# Mutating a minibinder against a ChsH2 zinc ribbon protein

The target is a ChsH2 rubredoxin-like zinc ribbon domain-containing protein from Patulibacter.

Target sequence: MSTPLRIPICDRCALALWPPRTLCPRCGGGAWREGDGSRGRAEQTTDLTGDGAPRLATVRLDAGPVVIARAPGVAAGDRVTLSLDAGALQADPDPGSHDRG

Starting minibinder: SLKKLKEQIYEMLDDFIKGIVAGMGVDKEKILKMKKKDLIKIIKGDKKLKKFAIKQFEKYAKEIKEYYKKFGLDELVDEYTNKTLNYLKN

In silico complex, binder last:
Amino acid sequence: MSTPLRIPICDRCALALWPPRTLCPRCGGGAWREGDGSRGRAEQTTDLTGDGAPRLATVRLDAGPVVIARAPGVAAGDRVTLSLDAGALQADPDPGSHDRG
Amino acid sequence: SLKKLKEQIYEMLDDFIKGIVAGMGVDKEKILKMKKKDLIKIIKGDKKLKKFAIKQFEKYAKEIKEYYKKFGLDELVDEYTNKTLNYLKN
Repeated sequence: MSTPLRIPICDRCALALWPPRTLCPRCGGGAWREGDGSRGRAEQTTDLTGDGAPRLATVRLDAGPVVIARAPGVAAGDRVTLSLDAGALQADPDPGSHDRG
Repeated sequence: SLKKLKEQIYEMLDDFIKGIVAGMGVDKEKILKMKKKDLIKIIKGDKKLKKFAIKQFEKYAKEIKEYYKKFGLDELVDEYTNKTLNYLKN
């Protein structure tokens, strides 16, 4: 079952990142709050070889970090919604992004 | 400490590689148990993915480098980035 992506944000320095980690790589802090990671823009995509192989994308989250997601139906430049499904990120095109192609 | 900060920076760079492998459908528990060289070997097994991984990791690492430049850690980022790129390319 997939859920909208929530990402850790460092309480000390406000660095947002994915995946979660114990210590902040920027400031060394150990306290984290939960933030919205469900919105972003696909930057680049690649299709893996083989029939049915997933498309992957780099996605720039609105919160700042770049993540790697499975991205069926996503083109470079698309606005996407990020969800976590069984430990892997999924990016789906936002409503209306397909109207333009 | 500097040692801890270095470890966190390395993990941030390695996380990008792990994200690619996770996107291929490899289970998270399995990824956590894998060595970096083994993760990279999986990526190198697909020519399109290898090319994508090299290009996108370079962009990601450049952003990390620019961020840590103001802390005097840009050479550390470069060193680890180049090590990772060498594994991907060769």

All structures and binding effects described here are computed predictions, not laboratory measurements.

## Ile64Tyr

The first variant puts tyrosine in place of Ile64, a residue in the binder's helix 4 with no consistent target contact. It scores level with the starting design, which remains the incumbent, the best design so far. Tyrosine also fails to engage the target, and a salt bridge gained between binder Lys59 and target Glu43 brings no evident benefit.

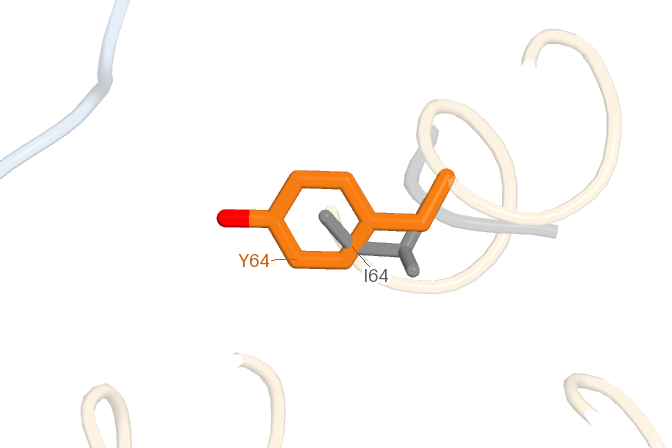
Ile64Tyr, with the old side chain gray and the new one orange; target residues, blue in the close-ups, are too distant to appear here. Dashes in these pictures mark polar contacts in a single prediction; the text goes by what most predictions agree on, which may be fewer bonds.

## Met12Glu

Met12, in binder helix 1, rests against target Pro25. Changing it to glutamate is expected to hurt. Glu12 still meets Pro25 and adds a salt bridge to target Arg26, which loses its hydrogen bond from binder Tyr67. The ion pair probably cannot repay the cost of holding a charge against a nonpolar ring.

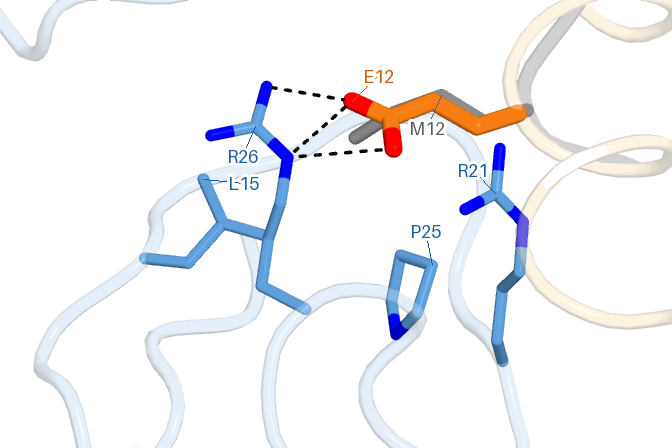
Met12Glu with target Leu15, Arg21, Pro25 and Arg26.

## Lys4Leu + Asp15Glu

Both mutations fall in helix 1, where Lys4 grazes target Leu23, and Asp15 touches target Pro19 and forms a salt bridge with Arg21. The variant scores below the incumbent. Leu4 settles against Leu23, but Glu15 keeps only the Pro19 contact. The longer acid may be poorly placed for Arg21, although neither mutation is tested alone.

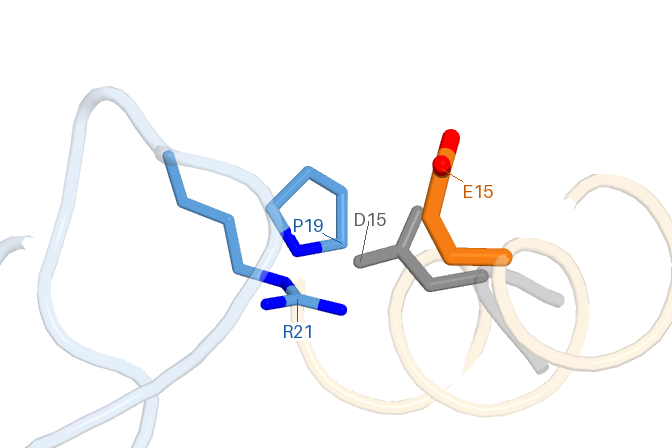
Asp15Glu beside target Pro19 and Arg21.

## Lys48His + Gln56Tyr

In helix 4, Lys48 brushes target Thr46, Asp47 and Thr49, while Gln56 lies against target Gln44 and Thr58, hydrogen bonding to the latter. With histidine and tyrosine in their places, the variant is predicted to bind far worse. It cannot be reliably positioned on the target. A bulky ring at position 56 may crowd the target's strands, but either mutation could be responsible.

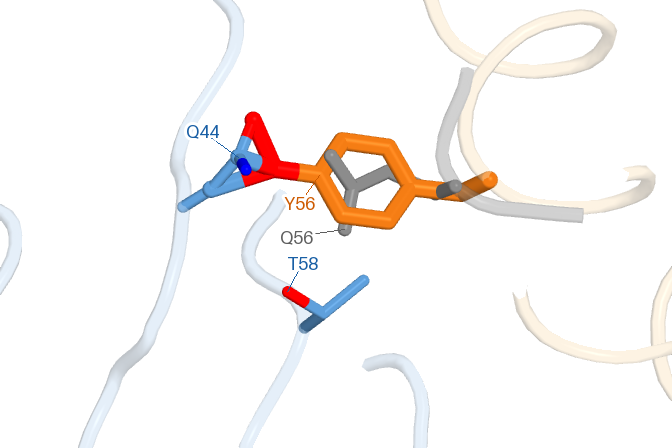
Gln56Tyr with target Gln44 and Thr58.

## Lys28Arg

Lys28, in helix 2, has no lasting contact with the target, and arginine preserves its charge. This variant is expected to be a weaker binder. Arg28 just reaches target Pro19, the binder shifts, and its Tyr67 loses the hydrogen bond to target Arg26. The shift may matter, but so faint a new contact does not explain it.

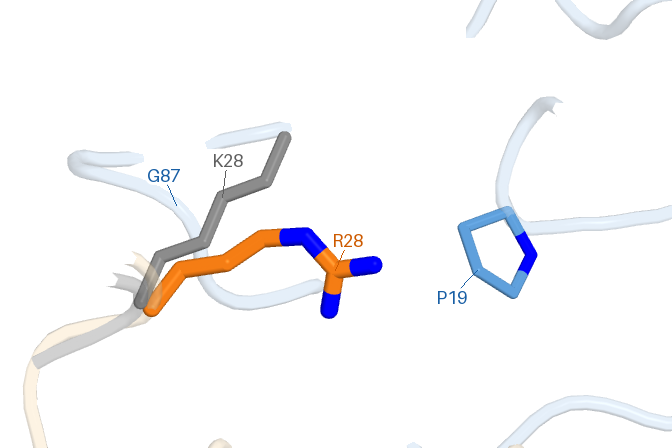
Lys28Arg with target Pro19 and Gly87.

## Ile9Glu

Ile9 in helix 1 makes only glancing contact with target Pro25. Glutamate here is predicted to be severely damaging, and no dependable binding arrangement emerges. Because isoleucine contributes so little direct contact, it may instead support the binder's own hydrophobic core, where a charge would be costly.

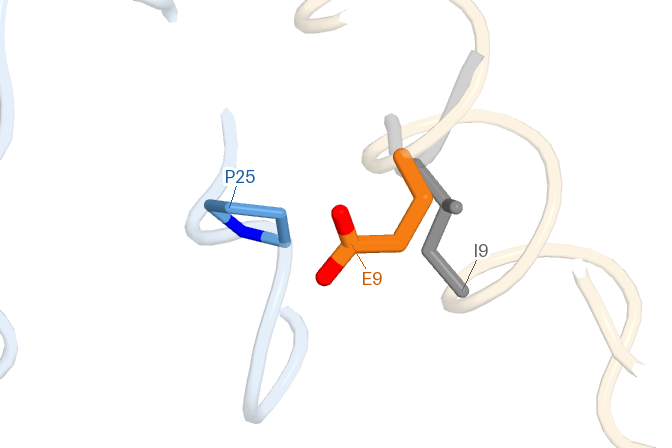
Ile9Glu near target Pro25, with the two designs superimposed.

## Tyr68Phe

Tyr68 in helix 4 hydrogen bonds to the backbone of target Pro25 and leans on Arg26. Phenylalanine keeps the ring without the hydroxyl. The variant scores far above the incumbent and replaces it.

Phe68 now lies against Pro25. Binder Lys4 and Leu5 close onto target Leu23, and binder Gln8 trades its Pro25 contact for a hydrogen bond to the backbone of target Thr22. Binder Glu11 loses its salt bridge to target Arg21, and binder Tyr67 its hydrogen bond to Arg26. A fully nonpolar ring probably suits Pro25 better and lets helix 1 reseat, outweighing the lost polar bonds.

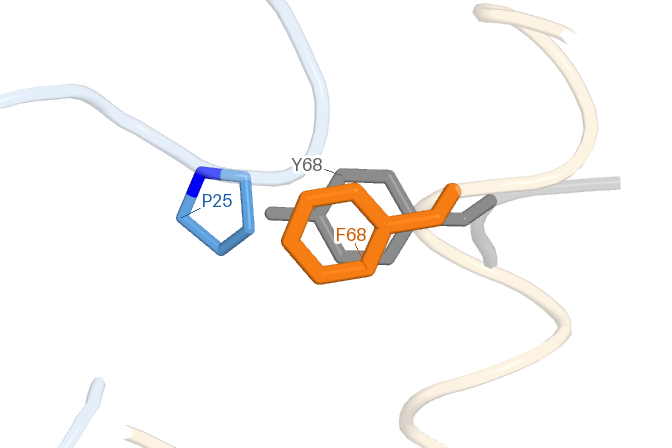
Tyr68Phe beside target Pro25, with the two designs superimposed.

## Gly19Gln

Gly19 in helix 1 only skims Ile68, on a target strand. Glutamine at this position is expected to help, and it joins Phe68 in the incumbent. Gln19 contacts Ile68 and hydrogen bonds to its backbone, plausibly satisfying an exposed strand edge; it may also steady the helix. Elsewhere, binder Lys70 gains a bond to the backbone of target Arg26, while the recently gained contacts of binder Leu5 and Gln8 lapse.

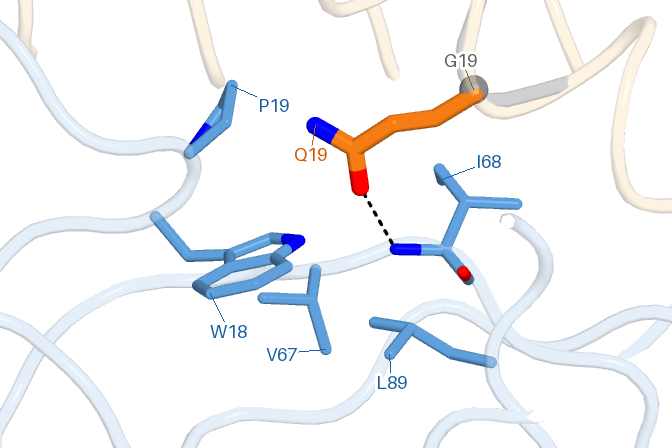
Gly19Gln among target Trp18, Pro19, Val67, Ile68 and Leu89.

## Ile20Leu + Phe52Leu

Ile20 in helix 1 contacts target Ile68, and Phe52 in helix 4 spreads across target Gln44, Thr45, Thr46, Ala57 and Thr58. Turning both into leucine is expected to hurt greatly. Leu20 retains its contact, but Leu52 reaches only Thr46. Binder Gln56 and Lys59 gain polar contacts, and Lys70 loses its own. Giving up the broad aromatic face is the likeliest cause, though the pair does not isolate it.

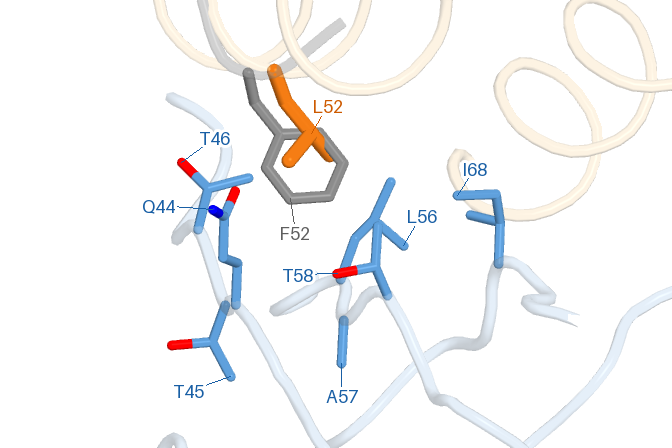
Phe52Leu with target Gln44, Thr45, Thr46, Leu56, Ala57, Thr58 and Ile68.

## Gln8Asp + Glu63Asp

Gln8 in helix 1 touches target Leu23 and bonds to its backbone; Glu63 in helix 4 pairs with target Arg60. Aspartate at both sites is predicted to be tolerated, without displacing the incumbent. Asp63 keeps the salt bridge, Asp8 leaves Leu23 to pair with target Arg21, and binder Lys70 loses its backbone bond. The gains and losses may roughly cancel.

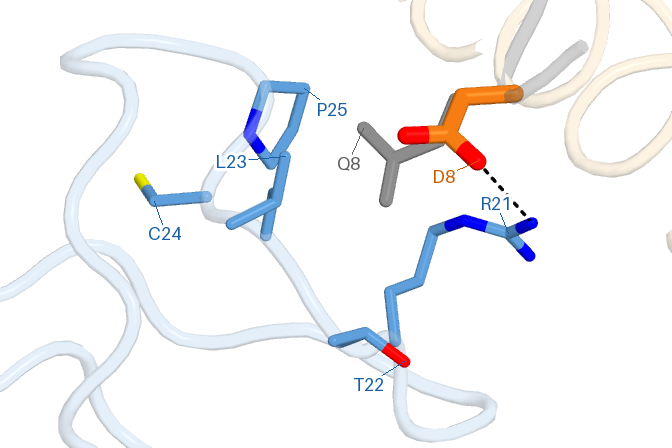
Gln8Asp alongside target Arg21 through Pro25.

## Leu49Lys + Glu63Arg

These mutations bring positive charges into helix 4, where Leu49 meets target Leu48 and Glu63 pairs with target Arg60. The variant is expected to be a much weaker binder. It sits differently on the target, and neither new residue holds a contact. Lost hydrophobic contact and repulsion from Arg60 are both plausible causes.

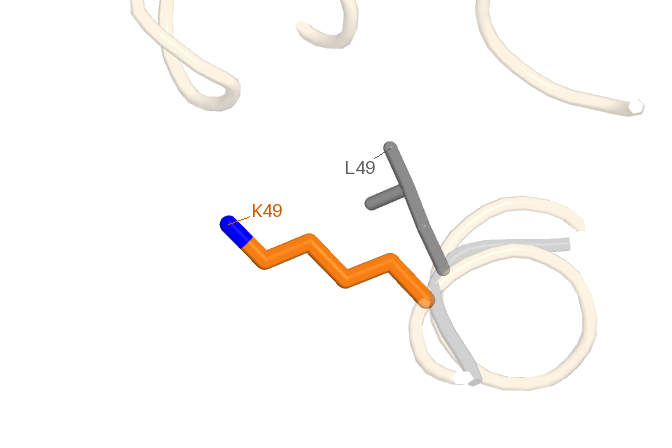
Leu49Lys with the two designs superimposed and no target residue near enough to draw.

## Gly23Ser

Gly23 in helix 1 hydrogen bonds through its backbone to target Arg70. The serine variant is predicted to bind about equally well, so the incumbent stays. Ser23 touches target Leu56 in place of the Arg70 bond, apparently an even exchange.

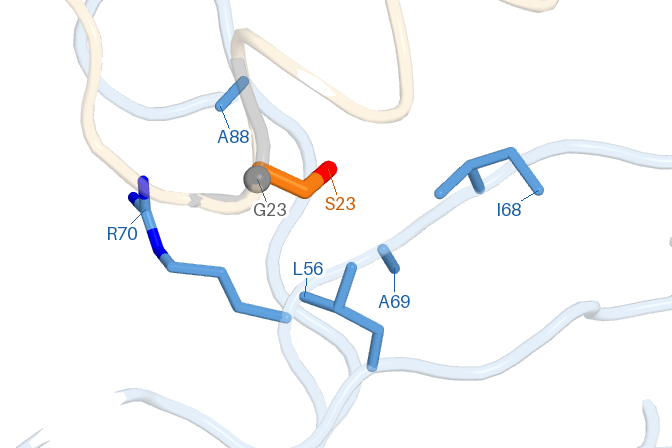
Gly23Ser with target Leu56, Ile68, Ala69, Arg70 and Ala88.

## Asp15Pro + Ile20Val

In helix 1, Asp15 contacts target Pro19 and pairs with Arg21, while Ile20 rests on target Ile68. The double mutant scores far below the incumbent. Pro15 keeps the Pro19 contact without the salt bridge, and the shorter Val20 only grazes target Leu56 and Ile68. Binder Lys4 and Gln8 let go of target Leu23, though binder Glu11 and Tyr67 gain contacts. Lost charge, a distorted helix and looser packing could each contribute.

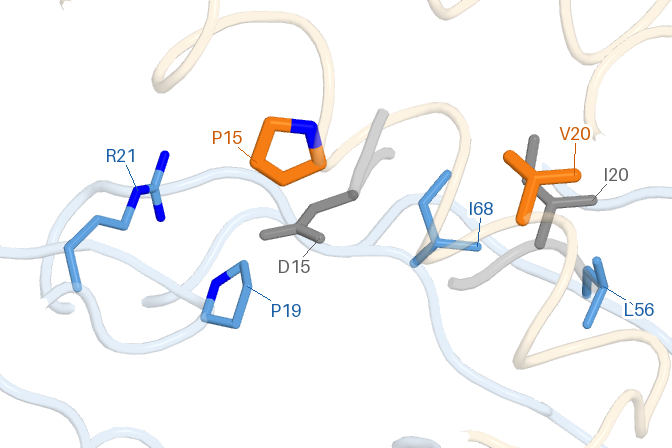
Asp15Pro + Ile20Val with target Pro19, Arg21, Leu56 and Ile68.

## Phe16Pro + Tyr67Leu

Phe16 in helix 1 lies against target Ile68, and Tyr67 in helix 4 against target Leu15 and Pro25. Together, the mutations are predicted to be advantageous, and both enter the incumbent.

Pro16 hardly reaches Ile68, whereas Leu67 keeps the tyrosine's partners and adds target Arg26. Binder Leu5 regains target Leu23, and binder Gln8 touches target Arg21 and bonds again to the Thr22 backbone. Leucine may fit this patch more snugly, or proline, usually unwelcome in a helix, may usefully adjust helix 1. Neither can be credited alone.

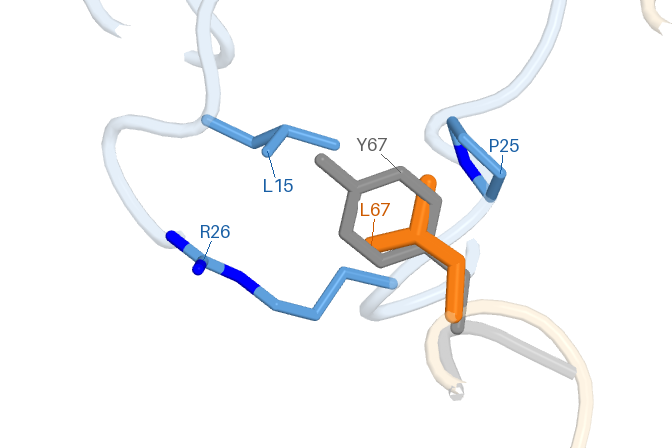
Tyr67Leu with target Leu15, Pro25 and Arg26.

## Gly25Arg

Gly25 sits in the loop after helix 1, without a regular target partner. The arginine variant is predicted to bind worse. Arg25 comes close to target Arg70, suggesting charge repulsion, and the loop may also miss glycine's flexibility.

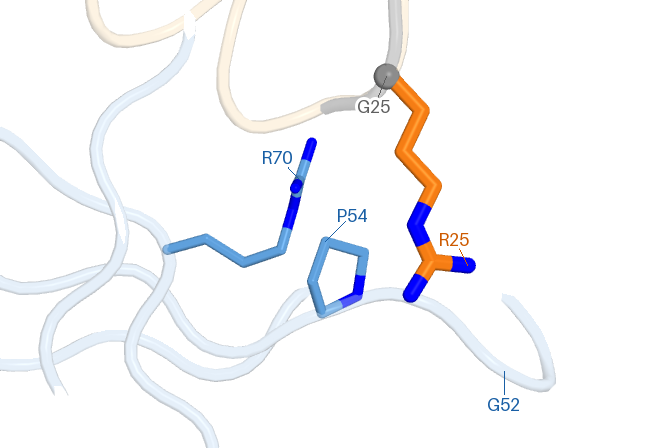
Gly25Arg with target Gly52, Pro54 and Arg70.

## Glu11Leu

In the current incumbent, Glu11 of helix 1 again forms a salt bridge with target Arg21. Leucine is expected to make little difference and is not carried forward. Leu11 lies against Arg21, while binder Gln8 loses its contact there. Nonpolar contact with the arginine's long side chain may substitute for the ion pair.

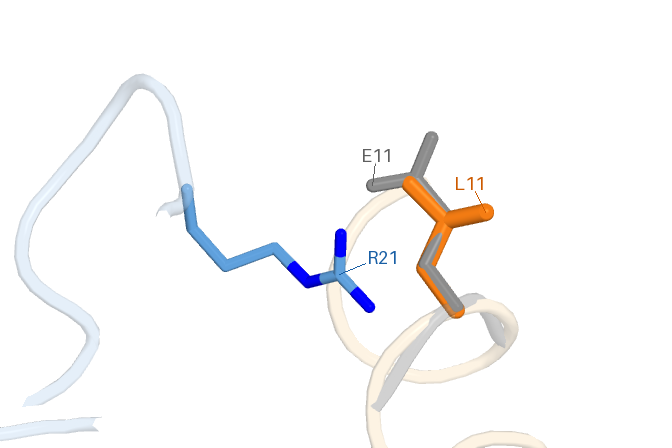
Glu11Leu beside target Arg21.

## Asp46Ile

Asp46, in a binder loop, hydrogen bonds to the backbone and side chain of target Thr49. Isoleucine is predicted to be highly damaging, leaving the binder's placement uncertain. Its hydrocarbon side chain cannot make those bonds, which probably anchor this end of the interface.

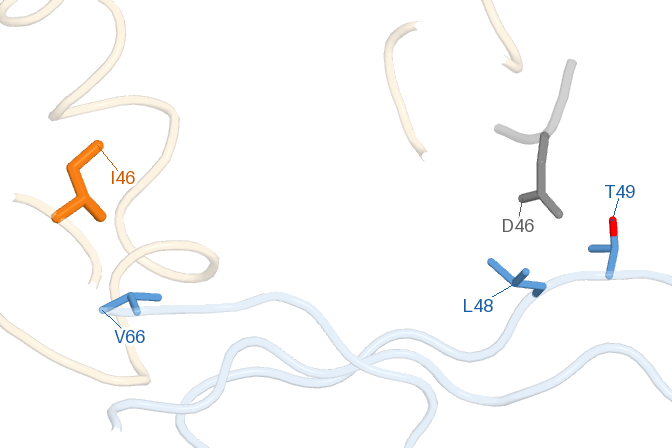
Asp46Ile with target Leu48, Thr49 and Val66, with the two designs superimposed.

## Ala22Asp + Leu67Met

Ala22 in helix 1 touches target Ala88, and Leu67 in helix 4 contacts target Leu15, Pro25 and Arg26. This variant scores below the incumbent. Asp22 only brushes target Arg70 and Gly87 through Leu89, and Met67 loses Arg26. Binder Lys28 gains a bond to the Gly87 backbone, but binder Leu5 and Gln8 shed contacts. Either a charge at a small nonpolar site or a looser fit at position 67 could explain the decline.

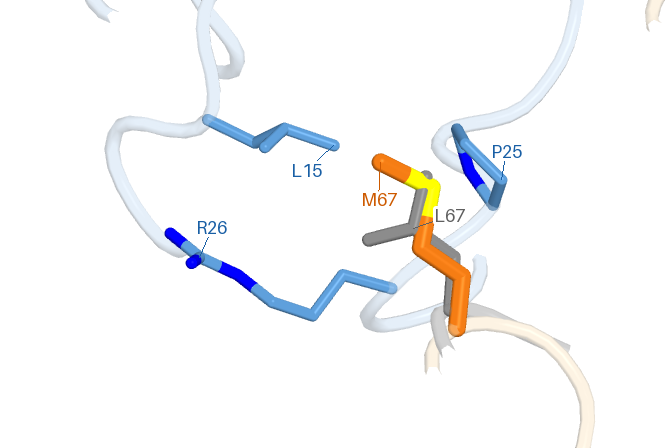
Leu67Met with target Leu15, Pro25 and Arg26.

## The final design: Phe16Pro + Gly19Gln + Tyr67Leu + Tyr68Phe

The best design overall carries these four mutations. It is predicted to bind far better than the starting design, with a confidently modelled interface.

Final sequence: SLKKLKEQIYEMLDDPIKQIVAGMGVDKEKILKMKKKDLIKIIKGDKKLKKFAIKQFEKYAKEIKELFKKFGLDELVDEYTNKTLNYLKN

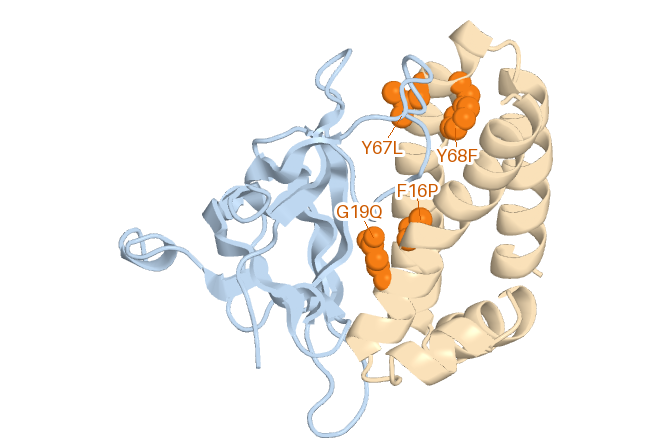
The final complex, with the target pale blue, the binder pale orange and the mutated side chains as orange spheres.

## What this target wants from a binder

Around target Leu15, Pro25 and Arg26, the predictions favor nonpolar binder side chains: methionine at 12, phenylalanine at 68, which gives the largest gain, and leucine at 67, whose benefit is seen only together with Pro16.

Along the target's strands, they favor binder Gln19 for bonding to the backbone of target Ile68. Paired mutations also suggest keeping the binder's aromatic Phe52 and polar Gln56 over target Gln44 and Thr58, its Ile20 against target Ile68, and its Leu49 against target Leu48.

Among the binder's acids, the predictions favor Asp46 for hydrogen bonding to target Thr49 and, less directly, Asp15 facing target Arg21 and either acid at 63 facing target Arg60. Binder positions 8, 11, 23 and 64 tolerate the substitutions tried.

The predictions argue against glutamate at binder positions 9 and 12, arginine at 25 and 28, and a hydrophobic residue at 46. Proline at 15, aspartate at 22 and positive charges at 49 and 63 are also suspect, though each appears only alongside another mutation.